# A nanobody against a bacterial Pleckstrin homology domain-containing protein

The starting design is a nanobody that lays its CDR loops and part of its framework across the strands of a bacterial Pleckstrin homology domain-containing protein.

Target sequence: MLLLTLDGEIINLDRMAIIDTASLNVYARQGMGERGIVLGSYDSESRCYDVIANIFDCYRKNEKAYIMPK

Starting nanobody: EVQLVESGGGLVQPGGSLRLSCAASGGTSDINVMGWFRQAPGKEREFVAAINRDKGSTAYADSVKGRFTISADNSKNTAYLQMNSLKPEDTAVYYCAKFYEGPSIDWGQGTLVTVSS

This is the structural model for those sequences.
Amino acid sequence: MLLLTLDGEIINLDRMAIIDTASLNVYARQGMGERGIVLGSYDSESRCYDVIANIFDCYRKNEKAYIMPK
Amino acid sequence: EVQLVESGGGLVQPGGSLRLSCAASGGTSDINVMGWFRQAPGKEREFVAAINRDKGSTAYADSVKGRFTISADNSKNTAYLQMNSLKPEDTAVYYCAKFYEGPSIDWGQGTLVTVSS
């Protein structure tokens, strides 16, 4: 699944192993110890988890692309 | 709803070139990401290329890297796909795509590209 970050970068989630959150940022990482790519930043941890859940739901449904919500 | 009008498909010999165009119209102010997918008979629709028209960032499928180039003309609200070194396996219906927040995609009608001797 292709993903557009809030910074306007286009990444391939099929090459990412981890999606996590820290400090109100949502990250994608290629593996443990790798630097994360910031997918987006939000106003609360709850919002970050909701966005992660939506990404996984779309990925599980074989959606072709995902644009990070503002 | 945005309308997407594709053009530039046709028949071309192996090693030839084509340029596809996609003009977007009738939409609201949205995310400016456009791209191309293709579908060969009996296969799933697959990603080819995408461009973020605001940042100029691009992405390509591995099968087309170095041969295809996506670009945009923001004054015409148009995306282009320059296809060089065409192979028979590039034969497909090529669909323009406009992306929206979340998983939503608008599709063009498709333009047929045939690469054959």

All structures and binding effects here come from prediction, not laboratory measurement. Residues are numbered sequentially along each chain, not by an antibody scheme.

The binder's CDR1 touches target Leu4 and Ile67, while CDR2 follows target Gly8 and Ile10. CDR3 pairs its backbone with target Ile67 and covers the surrounding surface. Framework phenylalanines meet target Leu2 and Lys64.

Each round makes one or more swaps in the parent, meaning the best design so far.

## CDR1 and CDR2 on the target's early strands

Round 1. In which direction does Ser57Thr shift affinity for the target?

Result: Neither; predicted affinity is about unchanged, and the parent stays. Both residues at this CDR2 position hydrogen-bond to the backbone of target Gly8, so the added methyl seems to matter little. Binder Lys55 gains a salt bridge to target Asp7 without evident benefit.

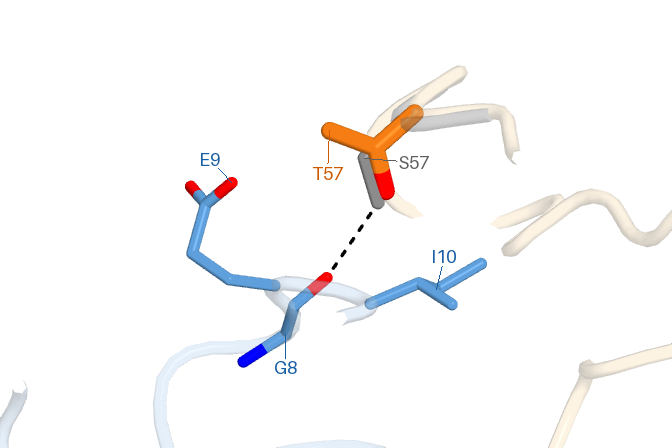
Ser57Thr beside target Gly8, Glu9 and Ile10, with the old side chain gray, the new one orange and target residues blue. Throughout, dashed lines are the polar contacts of just the one model drawn; a bond that most other predictions lack is treated as absent in the text.

Round 2. Where does Val33Phe land relative to the parent?

Result: Above it in predicted binding, and it becomes the parent. In CDR1, valine reaches only target Leu4, whereas phenylalanine also meets Leu2, Ile10 and Ile67. Covering this greasy patch plausibly helps, even as binder Ser57 trades its hydrogen bond for contact with target Ile10.

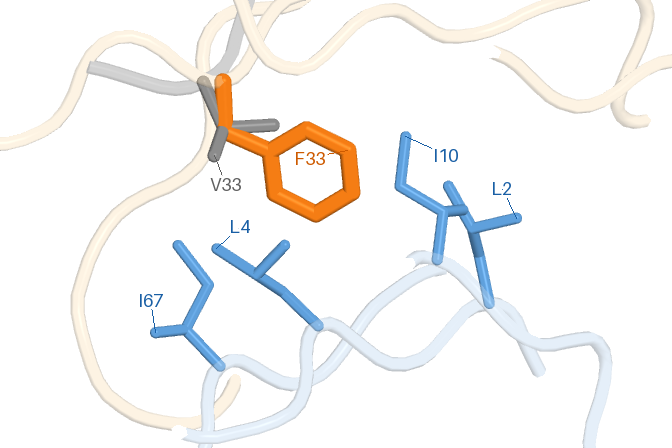
Val33Phe with target Leu2, Leu4, Ile10 and Ile67.

Round 3. Can you tell whether Ala50Leu improves or worsens binding?

Result: It greatly worsens predicted binding and is dropped. This CDR2 alanine only grazes target Leu2 and Ile10, and with leucine the complex cannot be placed reliably. The larger, branched side chain may not fit.

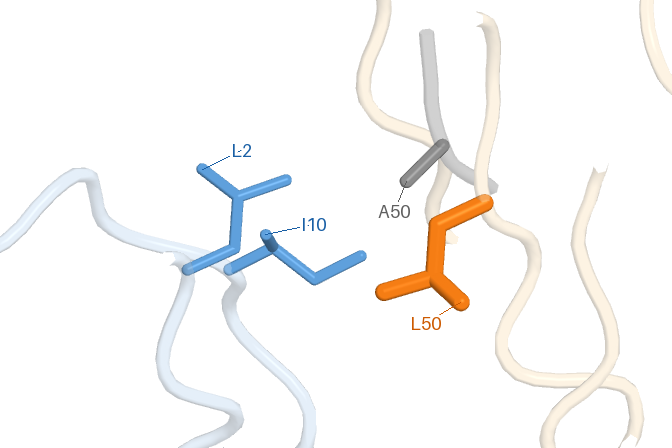
Ala50Leu near target Leu2 and Ile10.

Round 4. Does Phe33Tyr compromise recognition of the target?

Result: Yes, predicted recognition weakens, so Phe33 stays. Tyrosine gains contact with target Gly8 and a hydrogen bond to the Thr5 backbone, but leaves Leu2. Binder Asn52 and Ser57 also lose hydrophobic contacts. One new bond may not repay putting a hydroxyl in a nonpolar patch.

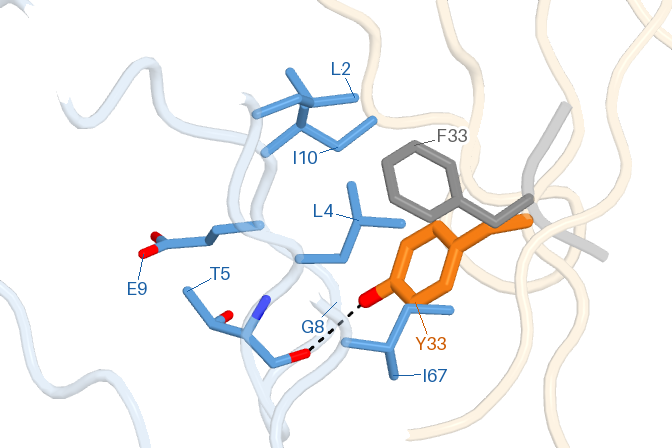
Phe33Tyr among target Leu2, Leu4, Thr5, Gly8, Ile10 and Ile67.

Round 5. What does Ala50Pro + Ala59Tyr do to affinity?

Result: It raises predicted affinity, and both CDR2 swaps enter the parent. Proline rests against target Leu2 and Ile10, which alanine merely brushed. Tyrosine extends position 59's reach from target Ile10 to Ile11 and Asn12. Nearby, binder Phe37 takes up target Leu2 as Phe33 leaves it, and Ser57 bonds to target Glu9. Fuller coverage of the strands may explain the gain, but this round cannot divide the credit.

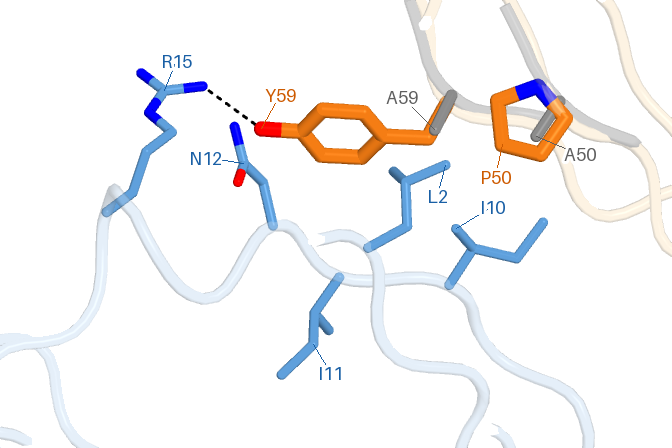
Ala50Pro + Ala59Tyr with target Leu2, Ile10, Ile11, Asn12 and Arg15.

## Across the three loops

Round 6. Which way does Ile31Val + Thr58Asn move affinity?

Result: Sharply downward in the prediction, so neither swap is kept. In the parent, CDR1's Ile31 leans on target Ile67 and CDR2's Thr58 skims target Ile10. The variant has no dependable binding position, and either swap could be responsible.

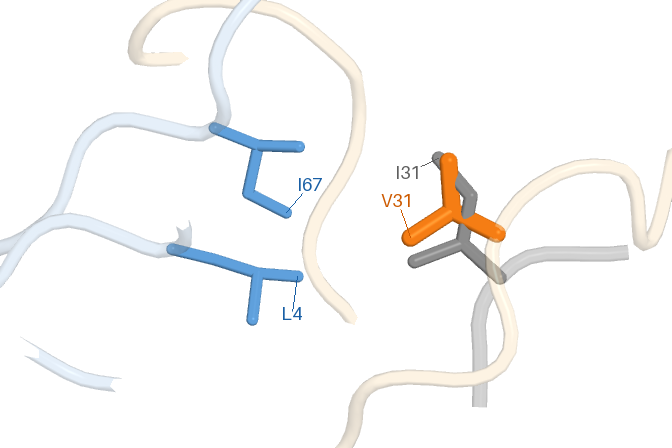
Ile31Val beside target Leu4 and Ile67.

Round 7. How does Phe33Tyr + Gly102Pro rank against the parent?

Result: Far below it in predicted binding, and both are discarded. Tyr33 keeps target Leu4 but loses Gly8 and Ile67. In CDR3, Gly102's backbone hydrogen bond to target Ile67 disappears, and its neighbours slip off target Pro69 and Cys58. Proline lacks an amide hydrogen and restricts the backbone, which could disrupt that pairing. However, tyrosine was already unfavorable alone, so proline's share is uncertain.

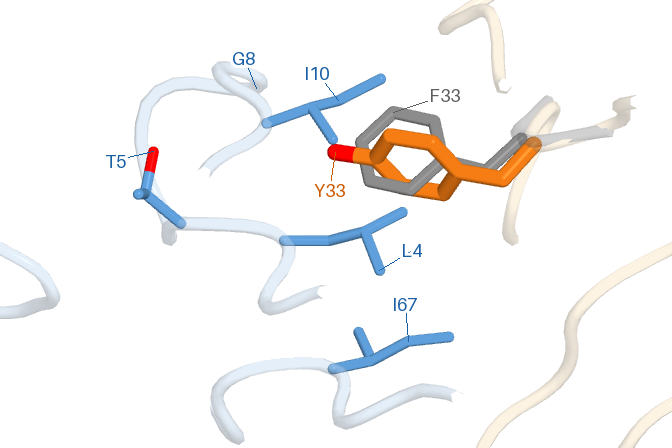
Phe33Tyr with target Leu4, Thr5, Gly8, Ile10 and Ile67.

Round 8. Does Lys55Thr + Tyr59Ala improve or worsen binding?

Result: It worsens predicted binding, and the parent stands. CDR2's Lys55 forms salt bridges with target Asp7 and Glu9 and bonds to the Asp7 backbone, while threonine only brushes Gly8. Alanine gives up target Ile11 and Asn12 and scarcely reaches Ile10. Charge pairing and surface coverage vanish together, so either could matter.

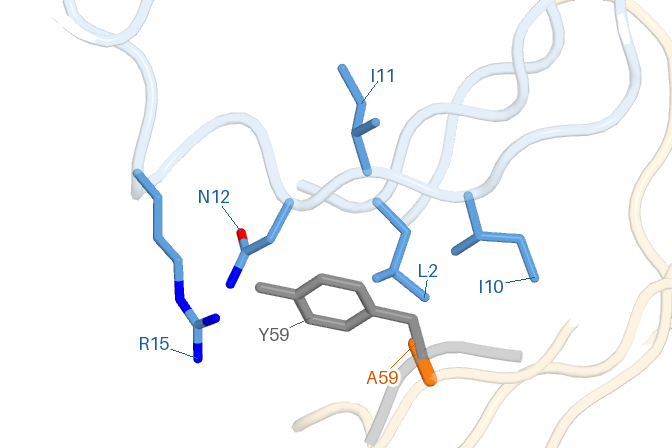
Tyr59Ala near target Leu2, Ile10, Ile11, Asn12 and Arg15.

## CDR3 and the CDR2 flank

Round 9. Does Ile105Ala compromise recognition?

Result: No, predicted recognition is essentially unaffected, and Ile105 remains. This CDR3 isoleucine lies against target Lys64 and Ala65, whereas alanine makes no lasting contact. Those contacts may be dispensable, or offset by the ones binder Asn52 and Ser57 gain with target Leu4 and Ile10.

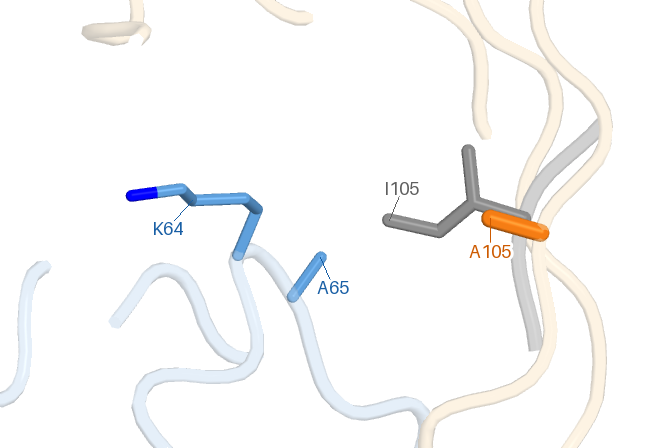
Ile105Ala beside target Lys64 and Ala65.

Round 10. What happens to affinity with Glu101Ser?

Result: Predicted affinity falls, so Glu101 stays. This CDR3 glutamate lies along target Pro69, but serine only just reaches Pro69 and Ile67. Side-chain length probably contributes, since even a charged residue can offer its carbon stem for packing.

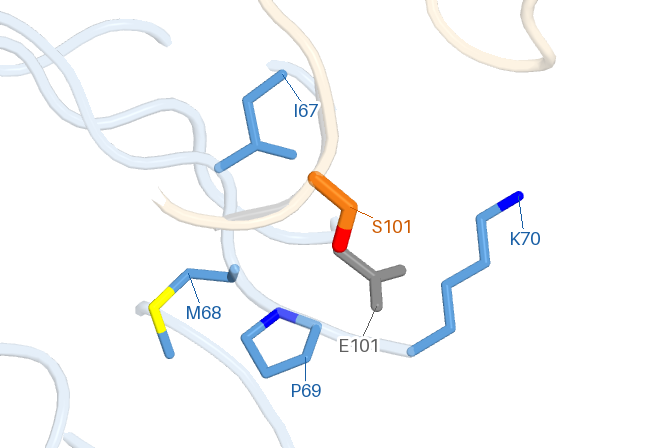
Glu101Ser with target Ile67, Met68, Pro69 and Lys70.

Round 11. In which direction does Tyr59Trp shift affinity?

Result: Downward, by prediction, and Tyr59 is retained. Tryptophan keeps target Ile10 but exchanges Ile11 and Asn12 for Leu2. The binder's framework contacts rearrange too, with Phe47 leaving target Asn12 for Lys64 and Ala65. The wider ring seems to follow this strand less well.

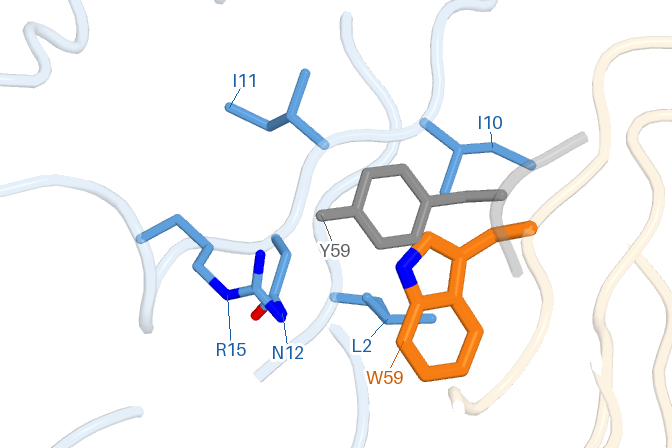
Tyr59Trp among target Leu2, Ile10, Ile11, Asn12 and Arg15.

Round 12. Where does Glu101Leu land relative to the parent?

Result: Far below it in predicted binding, so it is set aside. Glutamate's contact with target Pro69 gives way to a complex that cannot be modelled with confidence. Taken with serine, this suggests the site needs both reach and a polar tip, perhaps because target Lys70 is close.

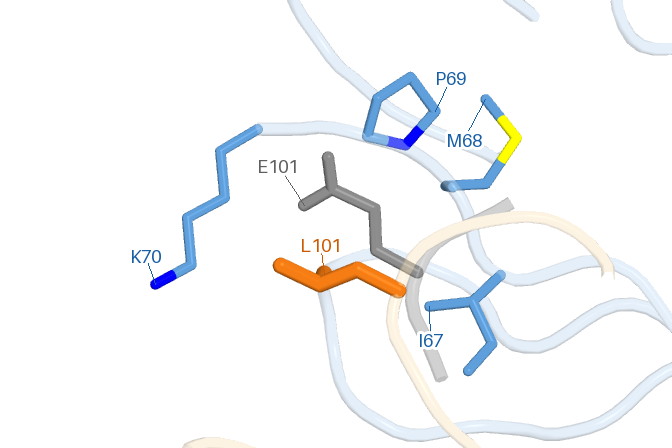
Glu101Leu near target Ile67, Met68, Pro69 and Lys70.

## Around target Leu4, Gly8 and Ile10

Round 13. Can you tell whether Ser57Tyr helps or harms binding?

Result: Neither; the prediction looks neutral, and Ser57 stays. Tyrosine replaces serine's hydrogen bond to target Glu9 with packing against Gly8 and Glu9, while binder Lys55 loses its Gly8 contact and Glu9 salt bridge. Gains and losses may cancel at this tolerant position.

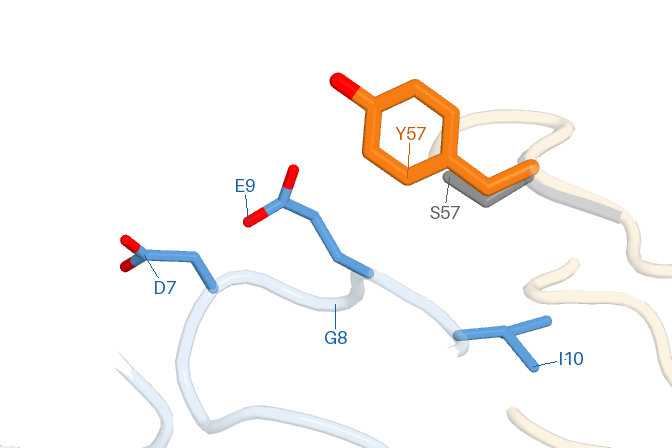
Ser57Tyr beside target Asp7, Gly8, Glu9 and Ile10.

Round 14. Does Phe33Ile compromise recognition?

Result: No, predicted recognition is much the same, and the parent is kept. Phenylalanine here touches target Leu4, Gly8 and Ile67, while isoleucine touches only Leu4. In this parent the ring appears unnecessary, perhaps because binder Pro50 now covers part of the patch.

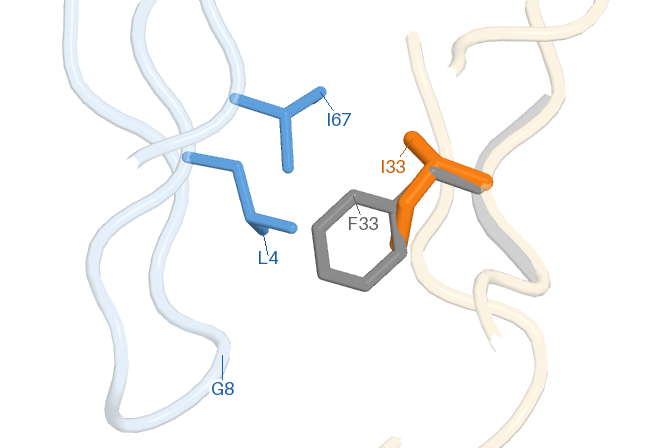
Phe33Ile with target Leu4, Gly8 and Ile67.

Round 15. What does Lys55Gly do to affinity?

Result: It greatly reduces predicted affinity, so Lys55 remains. Glycine removes the side chain that pairs with target Asp7 and Glu9, and no convincing docked arrangement emerges. The positive charge probably anchors CDR2 at this acidic spot, though glycine's flexibility could also unsettle the loop.

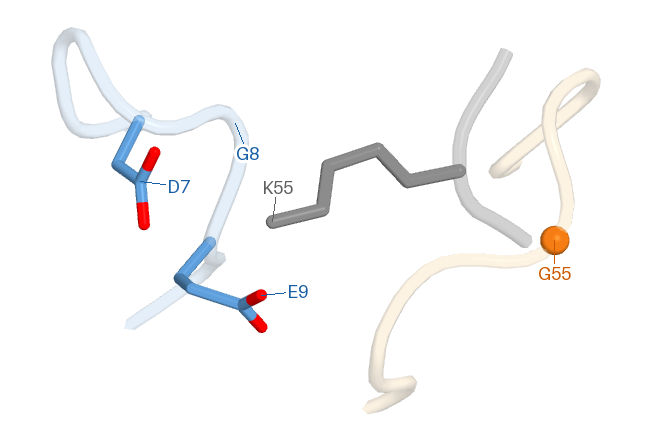
Lys55Gly laid onto the parent's pose, near target Asp7, Gly8 and Glu9.

Round 16. Which way does Phe33Pro move affinity?

Result: Upward in the prediction, and Pro33 enters the parent. Proline retains target Leu4 and Ile67 but drops Gly8, and binder Phe37 loses target Leu2. The contacts alone do not explain the gain. Proline may stiffen CDR1 in a useful shape while keeping the position nonpolar.

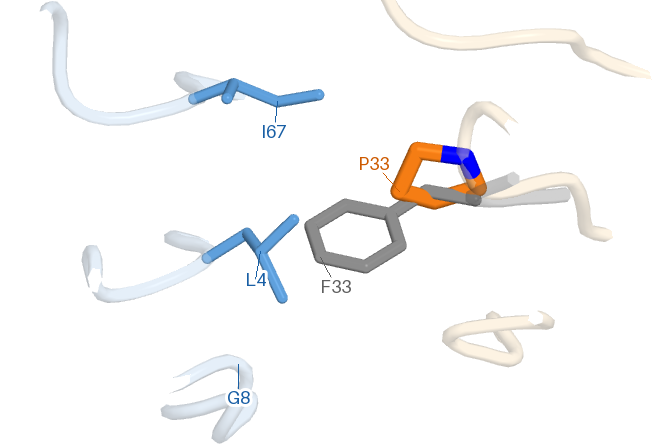
Phe33Pro beside target Leu4, Gly8 and Ile67.

Round 17. How does Ile51Pro compare with the parent?

Result: It falls far below in predicted binding and is dropped. CDR2's Ile51 hardly meets target Ile10, yet the variant has no trustworthy bound pose. This position usually supports a nanobody's core, so proline may distort the binder's own strand.

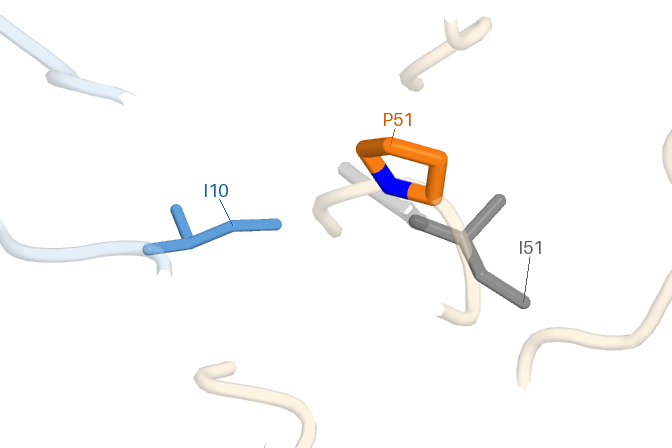
Ile51Pro laid onto the parent's pose, near target Ile10.

Round 18. Does Pro50Ala improve or worsen binding?

Result: It worsens predicted binding by a wide margin, so Pro50 stays. Alanine keeps target Ile10 but loses Leu2, while binder Phe47 releases target Asn12 and Tyr59 releases target Ile11. This single reversal shows that proline matters in this parent, probably by filling a small space and positioning its neighbours.

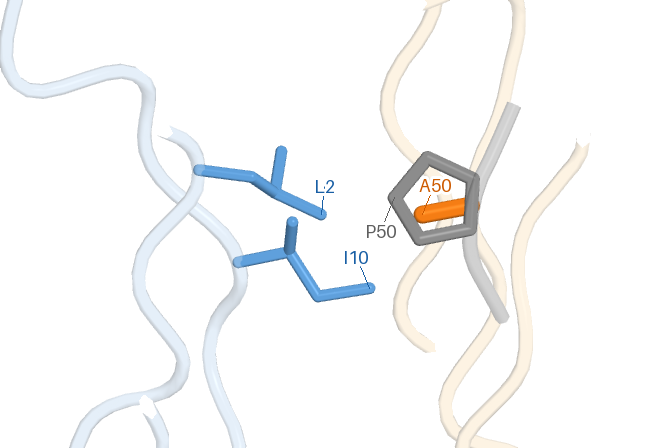
Pro50Ala with target Leu2 and Ile10.

## What this target wants from a binder

The best design overall comes from round 16 and carries Val33Pro + Ala50Pro + Ala59Tyr. It is predicted to bind far better than the start, with a confidently modelled interface.

Final nanobody: EVQLVESGGGLVQPGGSLRLSCAASGGTSDINPMGWFRQAPGKEREFVAPINRDKGSTYYADSVKGRFTISADNSKNTAYLQMNSLKPEDTAVYYCAKFYEGPSIDWGQGTLVTVSS

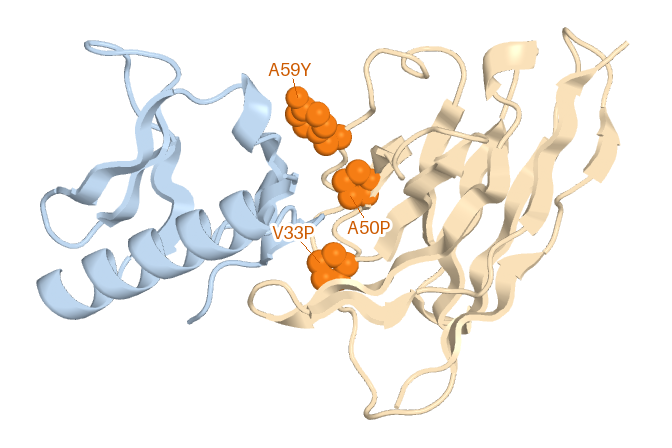
The final complex, with the target pale blue, the binder pale orange and side chains that differ from the start as orange spheres.

The predictions favor compact, nonpolar coverage of target Leu2, Leu4, Ile10 and Ile67, with proline at binder positions 33 and 50. Tyrosine suits position 59, following target Ile10 through Asn12. Position 55 favors lysine facing target Asp7 and Glu9, and position 101 favors the long, polar glutamate against target Pro69.

The final model also pairs binder Gly102's backbone with target Ile67, flanked by hydrophobic packing from binder Phe99 and Pro103, while framework residues surround target Lys64. Binder position 57 tolerates serine, threonine or tyrosine, and position 105 tolerates alanine.

The predictions disfavor tyrosine at binder position 33, leucine or alanine at 50, proline at 51, glycine at 55, tryptophan at 59, and serine or leucine at 101. Ile31Val, Thr58Asn, Lys55Thr, Tyr59Ala and Gly102Pro warrant caution, though each fares poorly only as part of a pair and is never tested alone. Overall, the predictions favor close fit and matched charge over added bulk.